The target was a CopC domain-containing protein from the bacterium Shimia, and the sequence shown may be just one domain of it.

Target sequence: MKFLATILSGALLTAGAAGAQEFNCTFPKQGVNSWIRGQIIVKFDPATQTASVFDSLINQEFGAPIAAKVSTNNDKRLTVRWRLRNVQTRLGFAPSIDYTLSYLKQTGQANANAIAPLVDEPTRSPFSPGQYSAGGSCAPR

The starting design was a 73-residue helical minibinder: QPLTPEERERLRQQLRALAPGSEEGRRVFDLLFGPSAELFAGHPKDAETFLVYDYGLTPEAARAYVEAWREQQ

The two are predicted to dock like this:
């Protein structure tokens, strides 16, 4: 019977968390009627140099966080990017939408941008280029 | 089996119409929130924010659902 060794191995479940960074990013002027949603959860794993993102559109399309590309990570800034395809919302339909989220670690300030060049948005001005931005903040979870 | 986007949207609409204390409200909440629960474990205010901003619940309904969920953990 070697169950004691297995139990001791189970006590190591917290070892991986020492490097993981999680951020709750909020954009107070956004909501369910926005292409950039009001809350985006970002996880960065420095051991693997990988990131994931989760918001209500990602929940709608995947039901779980998805991988995001890390374009910048240094002492001052984390920037992540992801793409969604064939997204239907109350605003309209986006065949493709590219997101960028940038977070300034020292201030907590965040910016999110989305580019949806072929978005079909019936109430959108014909002069609107399918580009969206939001200011907000991220905090460590 | 993950929910399809269409099923998820239908359940979100039902959740907004149901009372948080009702049996059907709890069942719908568990179906929708279950895949997200680990992400919000230990973060009840983040869960409330998600329910308000992204599910379209009132703050009162979101708080009620989150309180019930925490008691089950």
């Amino acid at each position: 019977m070697k169950f004691l060794a297995t139990i001791l191995s189970g006590a190591l479940l917290t070892a991986g968390a020492a490097g993981a960074q999680e951020f709750n990013c909020t954009f107070p002027k956004q909501g369910v009627n926005s292409w950039i949603r009001g809350q985006i959860i970002v996880k960065f794993d420095p051991a693997t140099q990988t990131a994931s993102v989760f918001d209500s559109l990602i929940n709608q399309e995947f039901g779980a966080p998805i991988a995001a590309k890390v374009s910048t990570n240094n002492d001052k800034r984390l920037t992540v990017r992801w793409r969604l395809r064939n997204v239907q919302t109350r605003l309209g339909f986006a065949p493709s939408i590219d997101y960028t989220l940038s977070y300034l670690k020292q201030t907590g300030q965040a910016n999110a941008n989305a580019i949806a060049p072929l978005v079909d948005e019936p109430t959108r001005s014909p002069f609107s280029p399918g580009q969206y931005s939001a200011g907000g903040s991220c905090a460590p979870r | 089996q993950p929910l399809t986007p269409e099923e998820r949207e239908r359940l979100r609409q039902q959740l907004r119409a149901l009372a948080p204390g009702s049996e059907e409200g709890r069942r719908v909440f568990d179906l929708l929130f279950g895949p997200s629960a680990e992400l919000f474990a230990g973060h009840p205010k983040d869960a409330e924010t998600f329910l308000v901003y992204d599910y379209g619940l009132t703050p009162e309904a979101a708080r009620a659902y989150v309180e019930a969920w925490r008691e089950q953990q």

The site combined a hydrophobic patch on the target's strands, Ile41 and Phe54, with polar neighbors including Asn24, Gln39, Ser56, Asn59 and Arg141. The binder met it mainly through its second and third helices. All structures and changes in binding described here were computed, not measured.

Each variant was compared with the reference, the best design up to that point. Replaced residues always belong to the binder, and their contact partners to the target.

## Variant 1: F50M

Phe50, in helix 3, lay against the target's Phe54 and Asn59 and made a backbone hydrogen bond to Gln39. With methionine there, predicted binding was greatly improved. Met50 kept that bond and nestled against Gln39, Phe54, Asp55 and Ser56, suggesting that a flexible hydrophobic chain followed this surface better than a rigid ring. This variant became the reference.

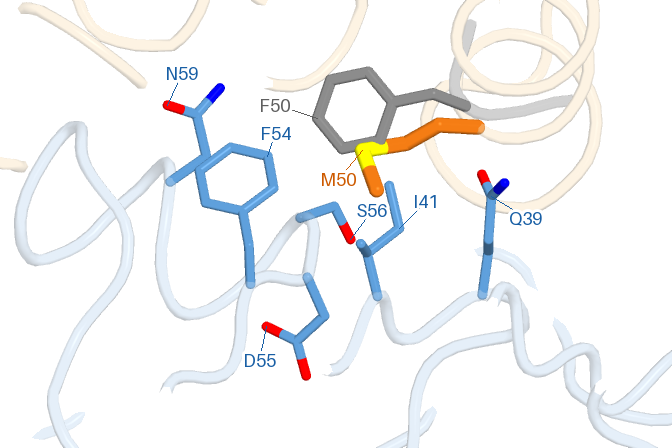
F50M, with the old side chain in gray, the new one in orange, and target residues including Gln39, Phe54 and Ser56 in blue. Here and below, any dashes link polar atoms that lie close in one sampled model; only those that persist from model to model count as bonds in the text.

## Variant 2: T49Q

Thr49, in helix 3, rested on the target's Gln39. The variant came out far behind in the prediction. Gln49 hydrogen-bonded to Asn24, but the binder's Leu32 lost its backbone bond to Asn59, and its Asp54 left Arg37. In this setting, reaching a new partner may have disturbed the fit elsewhere.

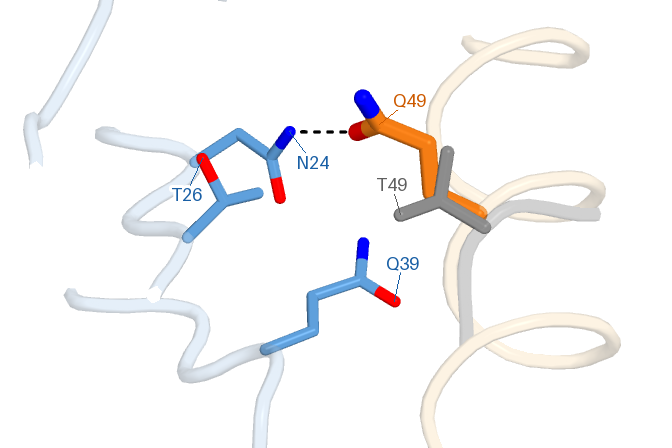
T49Q beside the target's Asn24, Thr26 and Gln39.

## Variant 3: P2K, E38P, L39I

Neither Pro2, near the binder's start, nor Glu38 in helix 2 had a steady partner. Leu39 covered the target's Ile41 and Phe54, its backbone bonded to Arg141. The combination underperformed in silico. Lys2 formed a salt bridge with Glu61, while Ile39 traded Ile41 for Pro65. Pro38 made no lasting contact but, lacking a backbone NH, could have strained the helix.

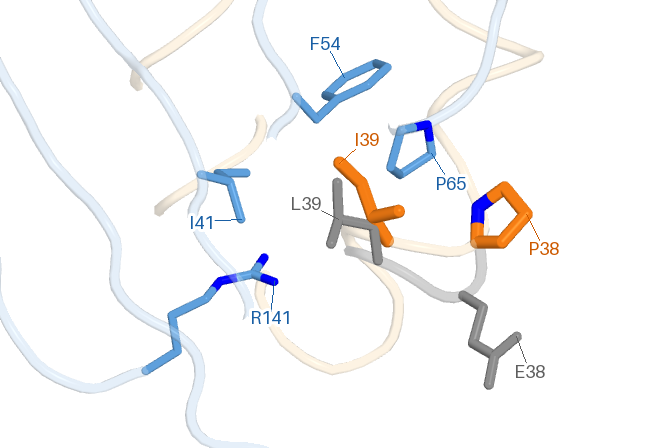
L39I and E38P with the target's Ile41, Phe54, Pro65 and Arg141.

## Variant 4: S36E, L39D, F40M

All these positions lay in helix 2, where Ser36 touched the target's Phe54, and Leu39 and Phe40 covered both Ile41 and Phe54. The set was predicted to be highly damaging, and no reliable bound arrangement emerged. Placing carboxylates against a hydrophobic patch probably carried a heavy cost in shed water, though no single replacement could be blamed.

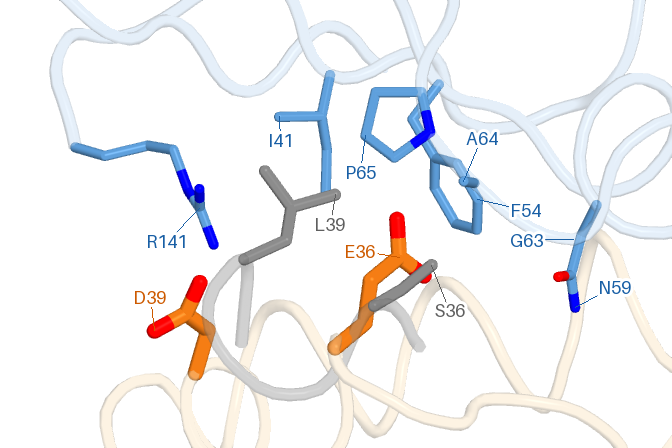
S36E and L39D laid onto the reference's pose, near the target's Ile41, Phe54 and Asn59.

## Variant 5: L39P

Here Leu39, which sat on the target's Ile41 and Phe54, was replaced alone. Predicted binding was sharply reduced. Pro39 touched Phe54 and Pro65 and kept the backbone bond to Arg141, but left Ile41, while the binder's Asp54 lost its hold on Gly38 and Gln39. Proline probably offered too little bulk and distorted helix 2.

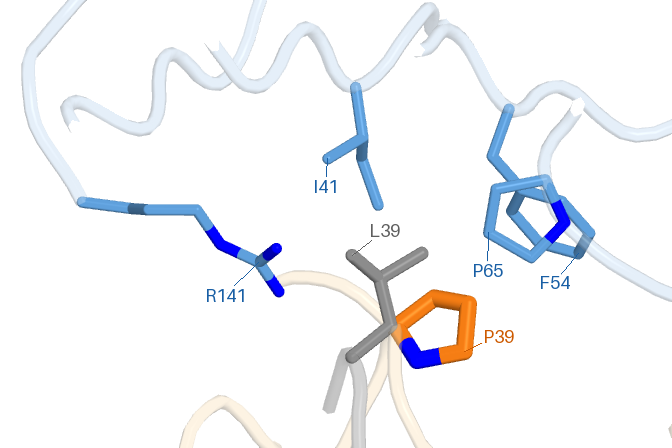
L39P facing the target's Ile41, Phe54, Pro65 and Arg141.

## Variant 6: P5L, F40Y, D54K

Pro5, in helix 1, touched the target's Glu61, and Phe40 covered the hydrophobic patch. The binder's Asp54, in helix 3, lay along Arg37, Gly38 and Ser56, hydrogen-bonding to Ser56 and the backbone of Gly38 and Gln39. This variant underperformed badly in silico. The binder docked differently, with Leu5 on Pro122, Tyr40 on Phe127, and Lys54 on Phe93 and Asp120. Lysine's inability to accept aspartate's hydrogen bonds was one plausible cause.

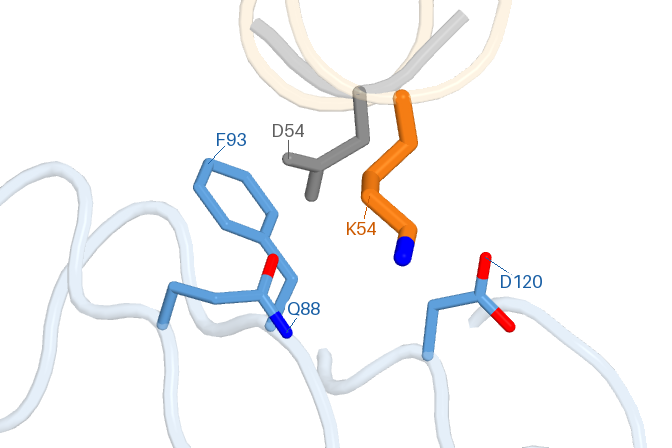
D54K with the old binder laid onto the new pose, near the target's Gln88, Phe93 and Asp120.

## Variant 7: R8N, M50S, Y53R

Arg8, in helix 1, hydrogen-bonded to the backbone of the target's Asn59 and Gln60. Met50 filled the space beside Phe54, and Tyr53 lay across Thr26, Pro28 and Gly38. The replacements were predicted to be strongly deleterious, and the binder could not be placed with any certainty. Arginine's reach, methionine's bulk and tyrosine's flat ring had disappeared together, and any of them could have mattered.

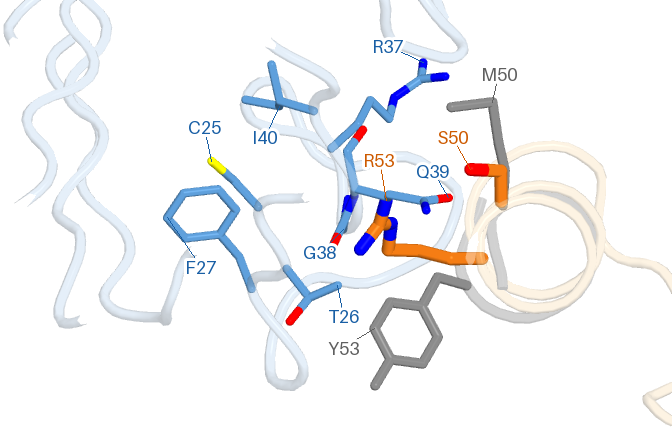
Y53R and M50S laid onto the reference's pose, near the target's Thr26, Gly38 and Gln39.

## Variant 8: P2K, L39I

Pro2 had no regular partner, whereas Leu39 rested on the target's Ile41 and Phe54. This pair was predicted to be neutral, so the reference stayed. Lys2 again paired with Glu61, and Ile39 kept leucine's partners while adding Lys43. Isoleucine apparently preserved the hydrophobic cover. Since variant 3 differed only by E38P, that proline was the likely source of its deficit.

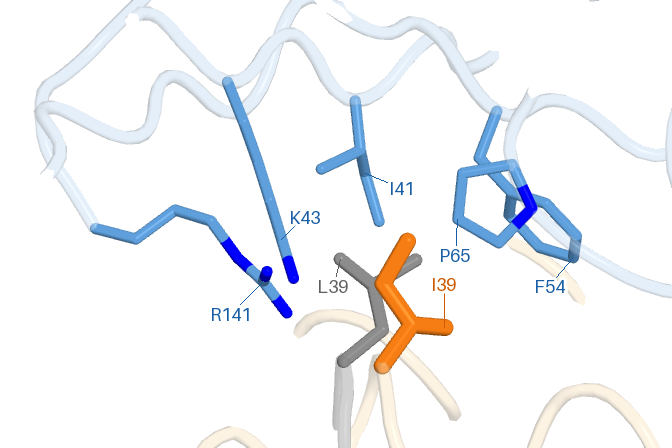
L39I among the target's Ile41, Lys43, Phe54 and Pro65.

## Variant 9: M50V

Met50 reached the target's Gln39, Phe54, Asp55 and Ser56. With valine in its place, the design fell far behind in the prediction, and no dependable complex was found. Hydrophobicity alone seemed insufficient: valine is short, branches next to the backbone and suits helices less well than methionine.

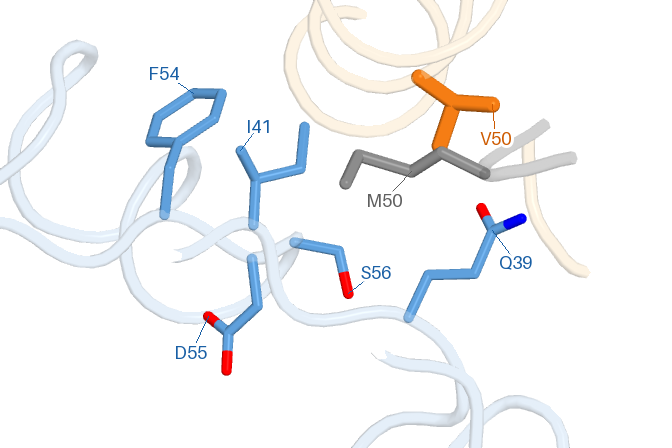
M50V with the target's Gln39, Phe54, Asp55 and Ser56.

## Variant 10: P35S, L39W

Pro35, in helix 2, only grazed the target's Gly63, while Leu39 lay on Ile41 and Phe54. Predicted binding was much reduced. Ser35 brushed Asn59 and Gly63, and Trp39 stayed on the patch but lost the backbone bond to Arg141. The binder's Ser36 and Phe40 came away from Phe54 and Ile41, respectively. The large indole may have crowded its neighbors out, although P35S was not tested separately.

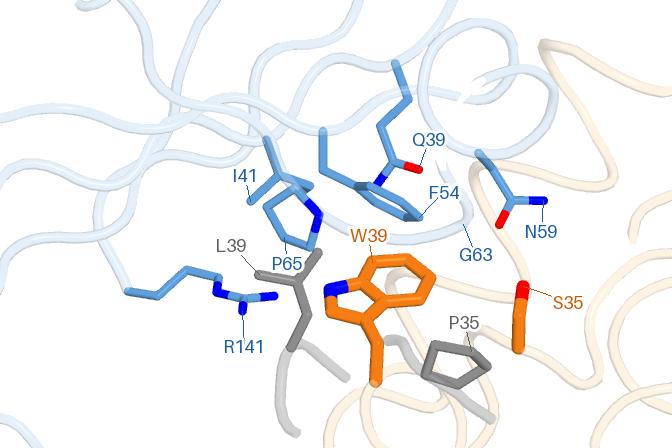
L39W and P35S near the target's Ile41, Phe54, Gly63 and Arg141.

## Variant 11: F40A, T49V

Phe40 covered the target's Ile41 and Phe54, and Thr49 leaned on Gln39. The pair was predicted to be severely damaging, leaving no trustworthy model of the complex. Valine resembles threonine in shape, so removing the phenyl ring seemed the likelier cause, though the lost hydroxyl might have contributed.

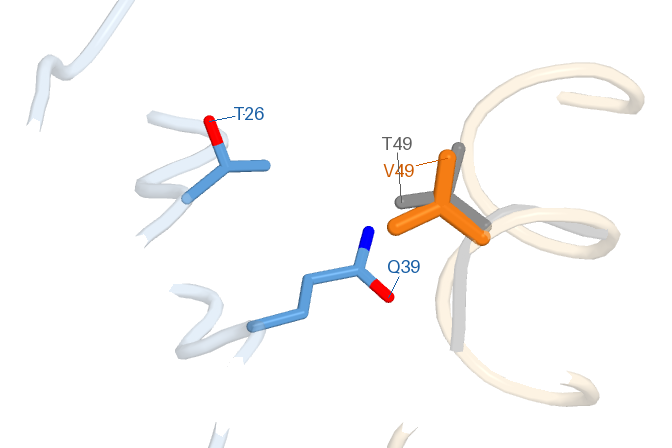
T49V laid onto the reference's pose, beside the target's Thr26 and Gln39.

## Variant 12: R12Y, T49Q

Arg12, in helix 1, sat near the target's similarly charged Arg90, and Thr49 touched Gln39. This variant outperformed the reference in silico and took its place. Tyr12 hydrogen-bonded to Gln60, Gln49 bonded to both Asn24 and Gln39, and the binder's Arg8 gained a bond to the Gln88 backbone.

Because T49Q alone had fared poorly against the same reference, R12Y made the difference, perhaps by exchanging repulsion for a hydrogen bond. Whether Gln49 helped in this new setting remained unknown.

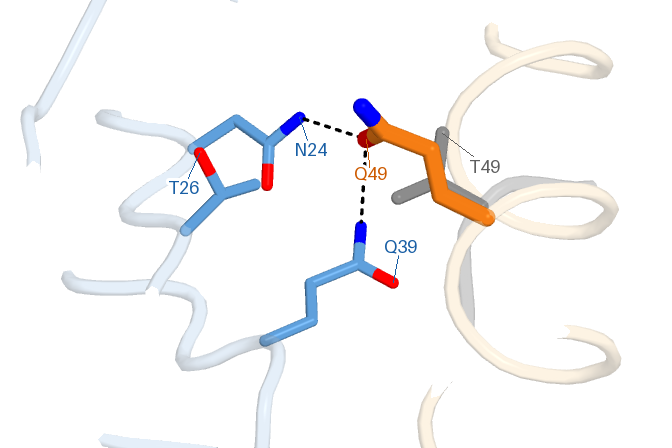
T49Q with the target's Asn24, Thr26 and Gln39.

## Variant 13: F33S, P35I

In helix 2, Phe33 made only glancing contact with the target's Asn59, and Pro35 now rested on Gly63. The replacements were predicted to be markedly deleterious. Ser33 had no steady partner, while Ile35 bonded backbone to backbone with Gly63 and touched Ala64. However, the binder's Pro5 left Gln88 and its Arg8 lost contacts with Gln60. Phe33 may have supported the binder's own fold, a role that interface contacts would not reveal.

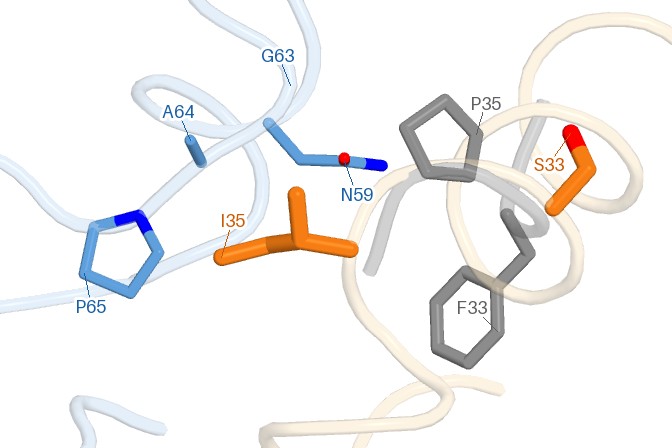
P35I and F33S near the target's Asn59, Gly63, Ala64 and Pro65.

## Variant 14: Y12E, M50F, Y53F

Tyr12 hydrogen-bonded to the target's Gln60, and Met50 contacted Gln39, Phe54 and Asp55. Tyr53 covered Thr26, Pro28 and Gly38, with a backbone bond to Val32. The variant came out a long way behind in the prediction. Glu12 found no stable partner, Phe50 touched Ser56 instead of Asp55, and Phe53 kept its packing but lost the Val32 bond. Undoing earlier favorable changes at positions 12 and 50 could account for this, leaving Y53F's effect unclear.

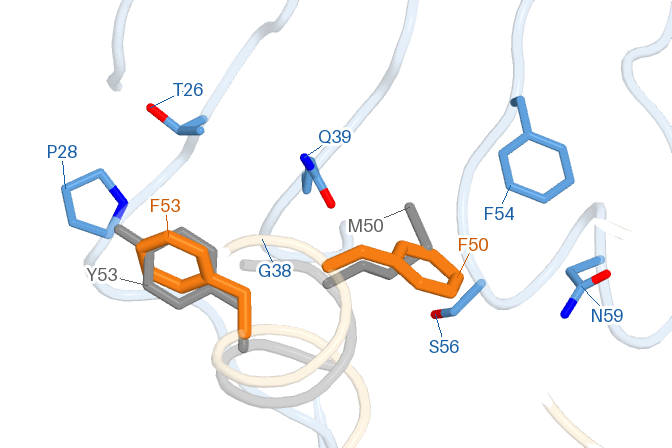
Y53F and M50F against the target's Thr26, Pro28, Gly38, Gln39 and Phe54.

## Variant 15: S36K, D46E

Ser36 touched the target's Phe54 and hydrogen-bonded to Asn59. Asp46, in helix 3, bonded to Asn24 and Gln39 and formed a salt bridge with Arg141. Predicted binding was heavily reduced. Lys36 merely skimmed Gly63, and Glu46 kept the salt bridge but lost the Asn24 hydrogen bond. The binder's Leu39 also left Ile41. Either longer side chain may have overshot a closely fitted position.

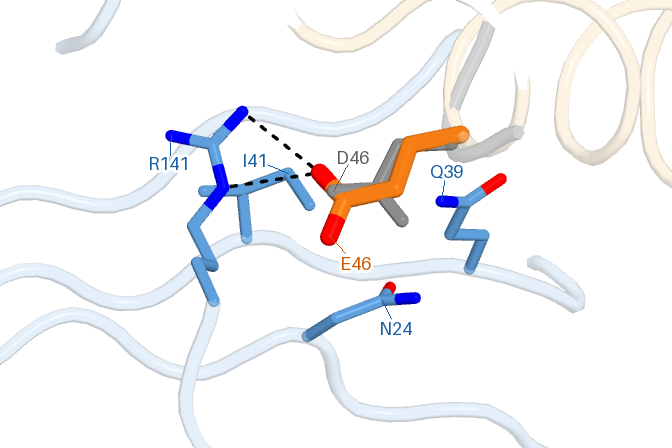
D46E beside the target's Asn24, Gln39 and Arg141.

## Variant 16: F33Y, P35R, Y55D

Phe33 lightly brushed the target's Asn59, and Pro35 lay on Gly63. Tyr55, in helix 3, rested on Ser56 and hydrogen-bonded to Asn59. This set underperformed by a wide margin in silico. Tyr33 settled against Asn59 and Arg35 bonded to the Phe62 backbone, but Asp55 scarcely reached Ser56, and helix 1 lost contacts with Gln60, Gln88 and Arg90. The new interactions apparently could not offset these losses.

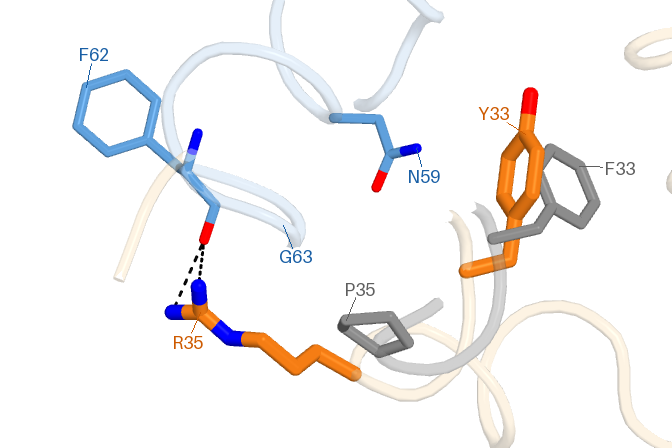
P35R and F33Y by the target's Asn59, Phe62 and Gly63.

## Variant 17: A17T, L39I, L57V

Ala17 in helix 1 and Leu57 in a loop had no consistent target contact. Leu39 touched Ile41, Phe54 and Pro65 and bonded through its backbone to Arg141. The combination was predicted to be beneficial and became the reference. Thr17 and Val57 likewise had no steady partners, and Ile39 kept all of leucine's except Ile41. The binder's Ser36 gained a backbone bond to Gly63, and its Gln49 packed against Gln39. A subtle reseating was possible, but the contacts did not identify the responsible replacement.

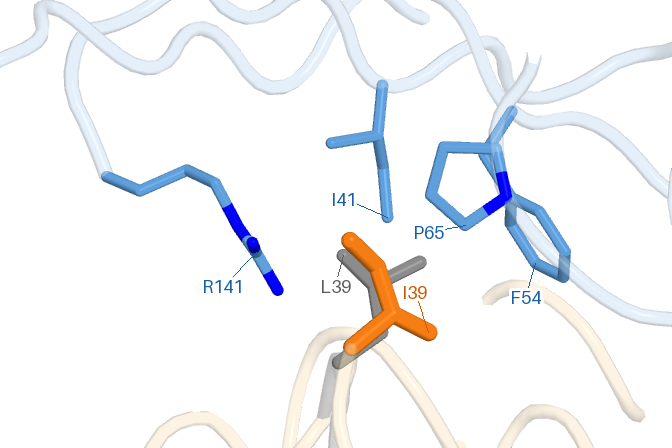
L39I with the target's Ile41, Phe54, Pro65 and Arg141.

## Variant 18: R16I

Arg16, in helix 1, had only marginal contact with the target's Val32. Its replacement was predicted to be very damaging. Ile16 grazed Arg90, while the binder's Glu9, Tyr12 and Ser36 lost contacts with Arg90, Gln60 and Gly63, respectively. Its own contacts explained little, but a branched hydrophobic residue may have shifted helix 1.

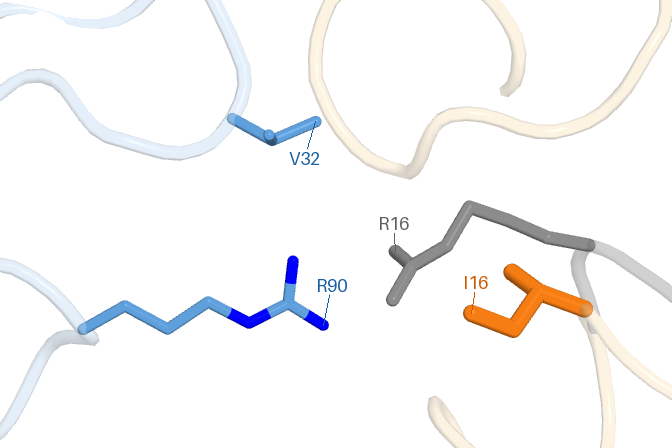
R16I near the target's Val32 and Arg90.

## The final design

The best design overall was variant 17, which carried R12Y, A17T, L39I, T49Q, F50M and L57V. It came out far ahead of the start in the prediction, with a confidently modelled interface.

Final sequence: QPLTPEERERLYQQLRTLAPGSEEGRRVFDLLFGPSAEIFAGHPKDAEQMLVYDYGVTPEAARAYVEAWREQQ

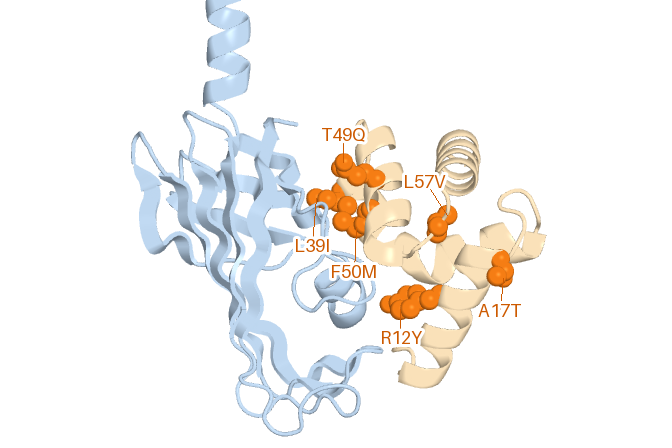
The final complex, with the target in pale blue, the binder in pale orange, and side chains that differ from the start as orange spheres.

## What the target wanted

The predictions favored hydrophobic cover for the target's Ile41 and Phe54, supplied by leucine or isoleucine at binder position 39, phenylalanine at 40 and flexible methionine at 50. Position 50 gave the clearest evidence, with methionine preferred over both phenylalanine and valine.

Around that center, the favored designs kept a small Ser36 beside the target's Asn59, Asp46 between Asn24 and Arg141, and Asp54 against the backbone of Gly38 and Gln39. The binder's Tyr53 and Tyr55 lay on Thr26 and Ser56, while Arg8 and Tyr12 bonded to Gln60. Most of these were changed only in combination, so their individual importance was less certain. Gln49 succeeded only alongside Tyr12.

The predictions argued against proline at binder positions 38 and 39, a short side chain at 50 and isoleucine at 16. More tentatively, they disfavored charge or excess bulk over the hydrophobic patch, loss of the ring at 40, and arginine at 12 near the target's Arg90. Even at the edge of the site, they generally favored replacements that left the rest of the interface seated.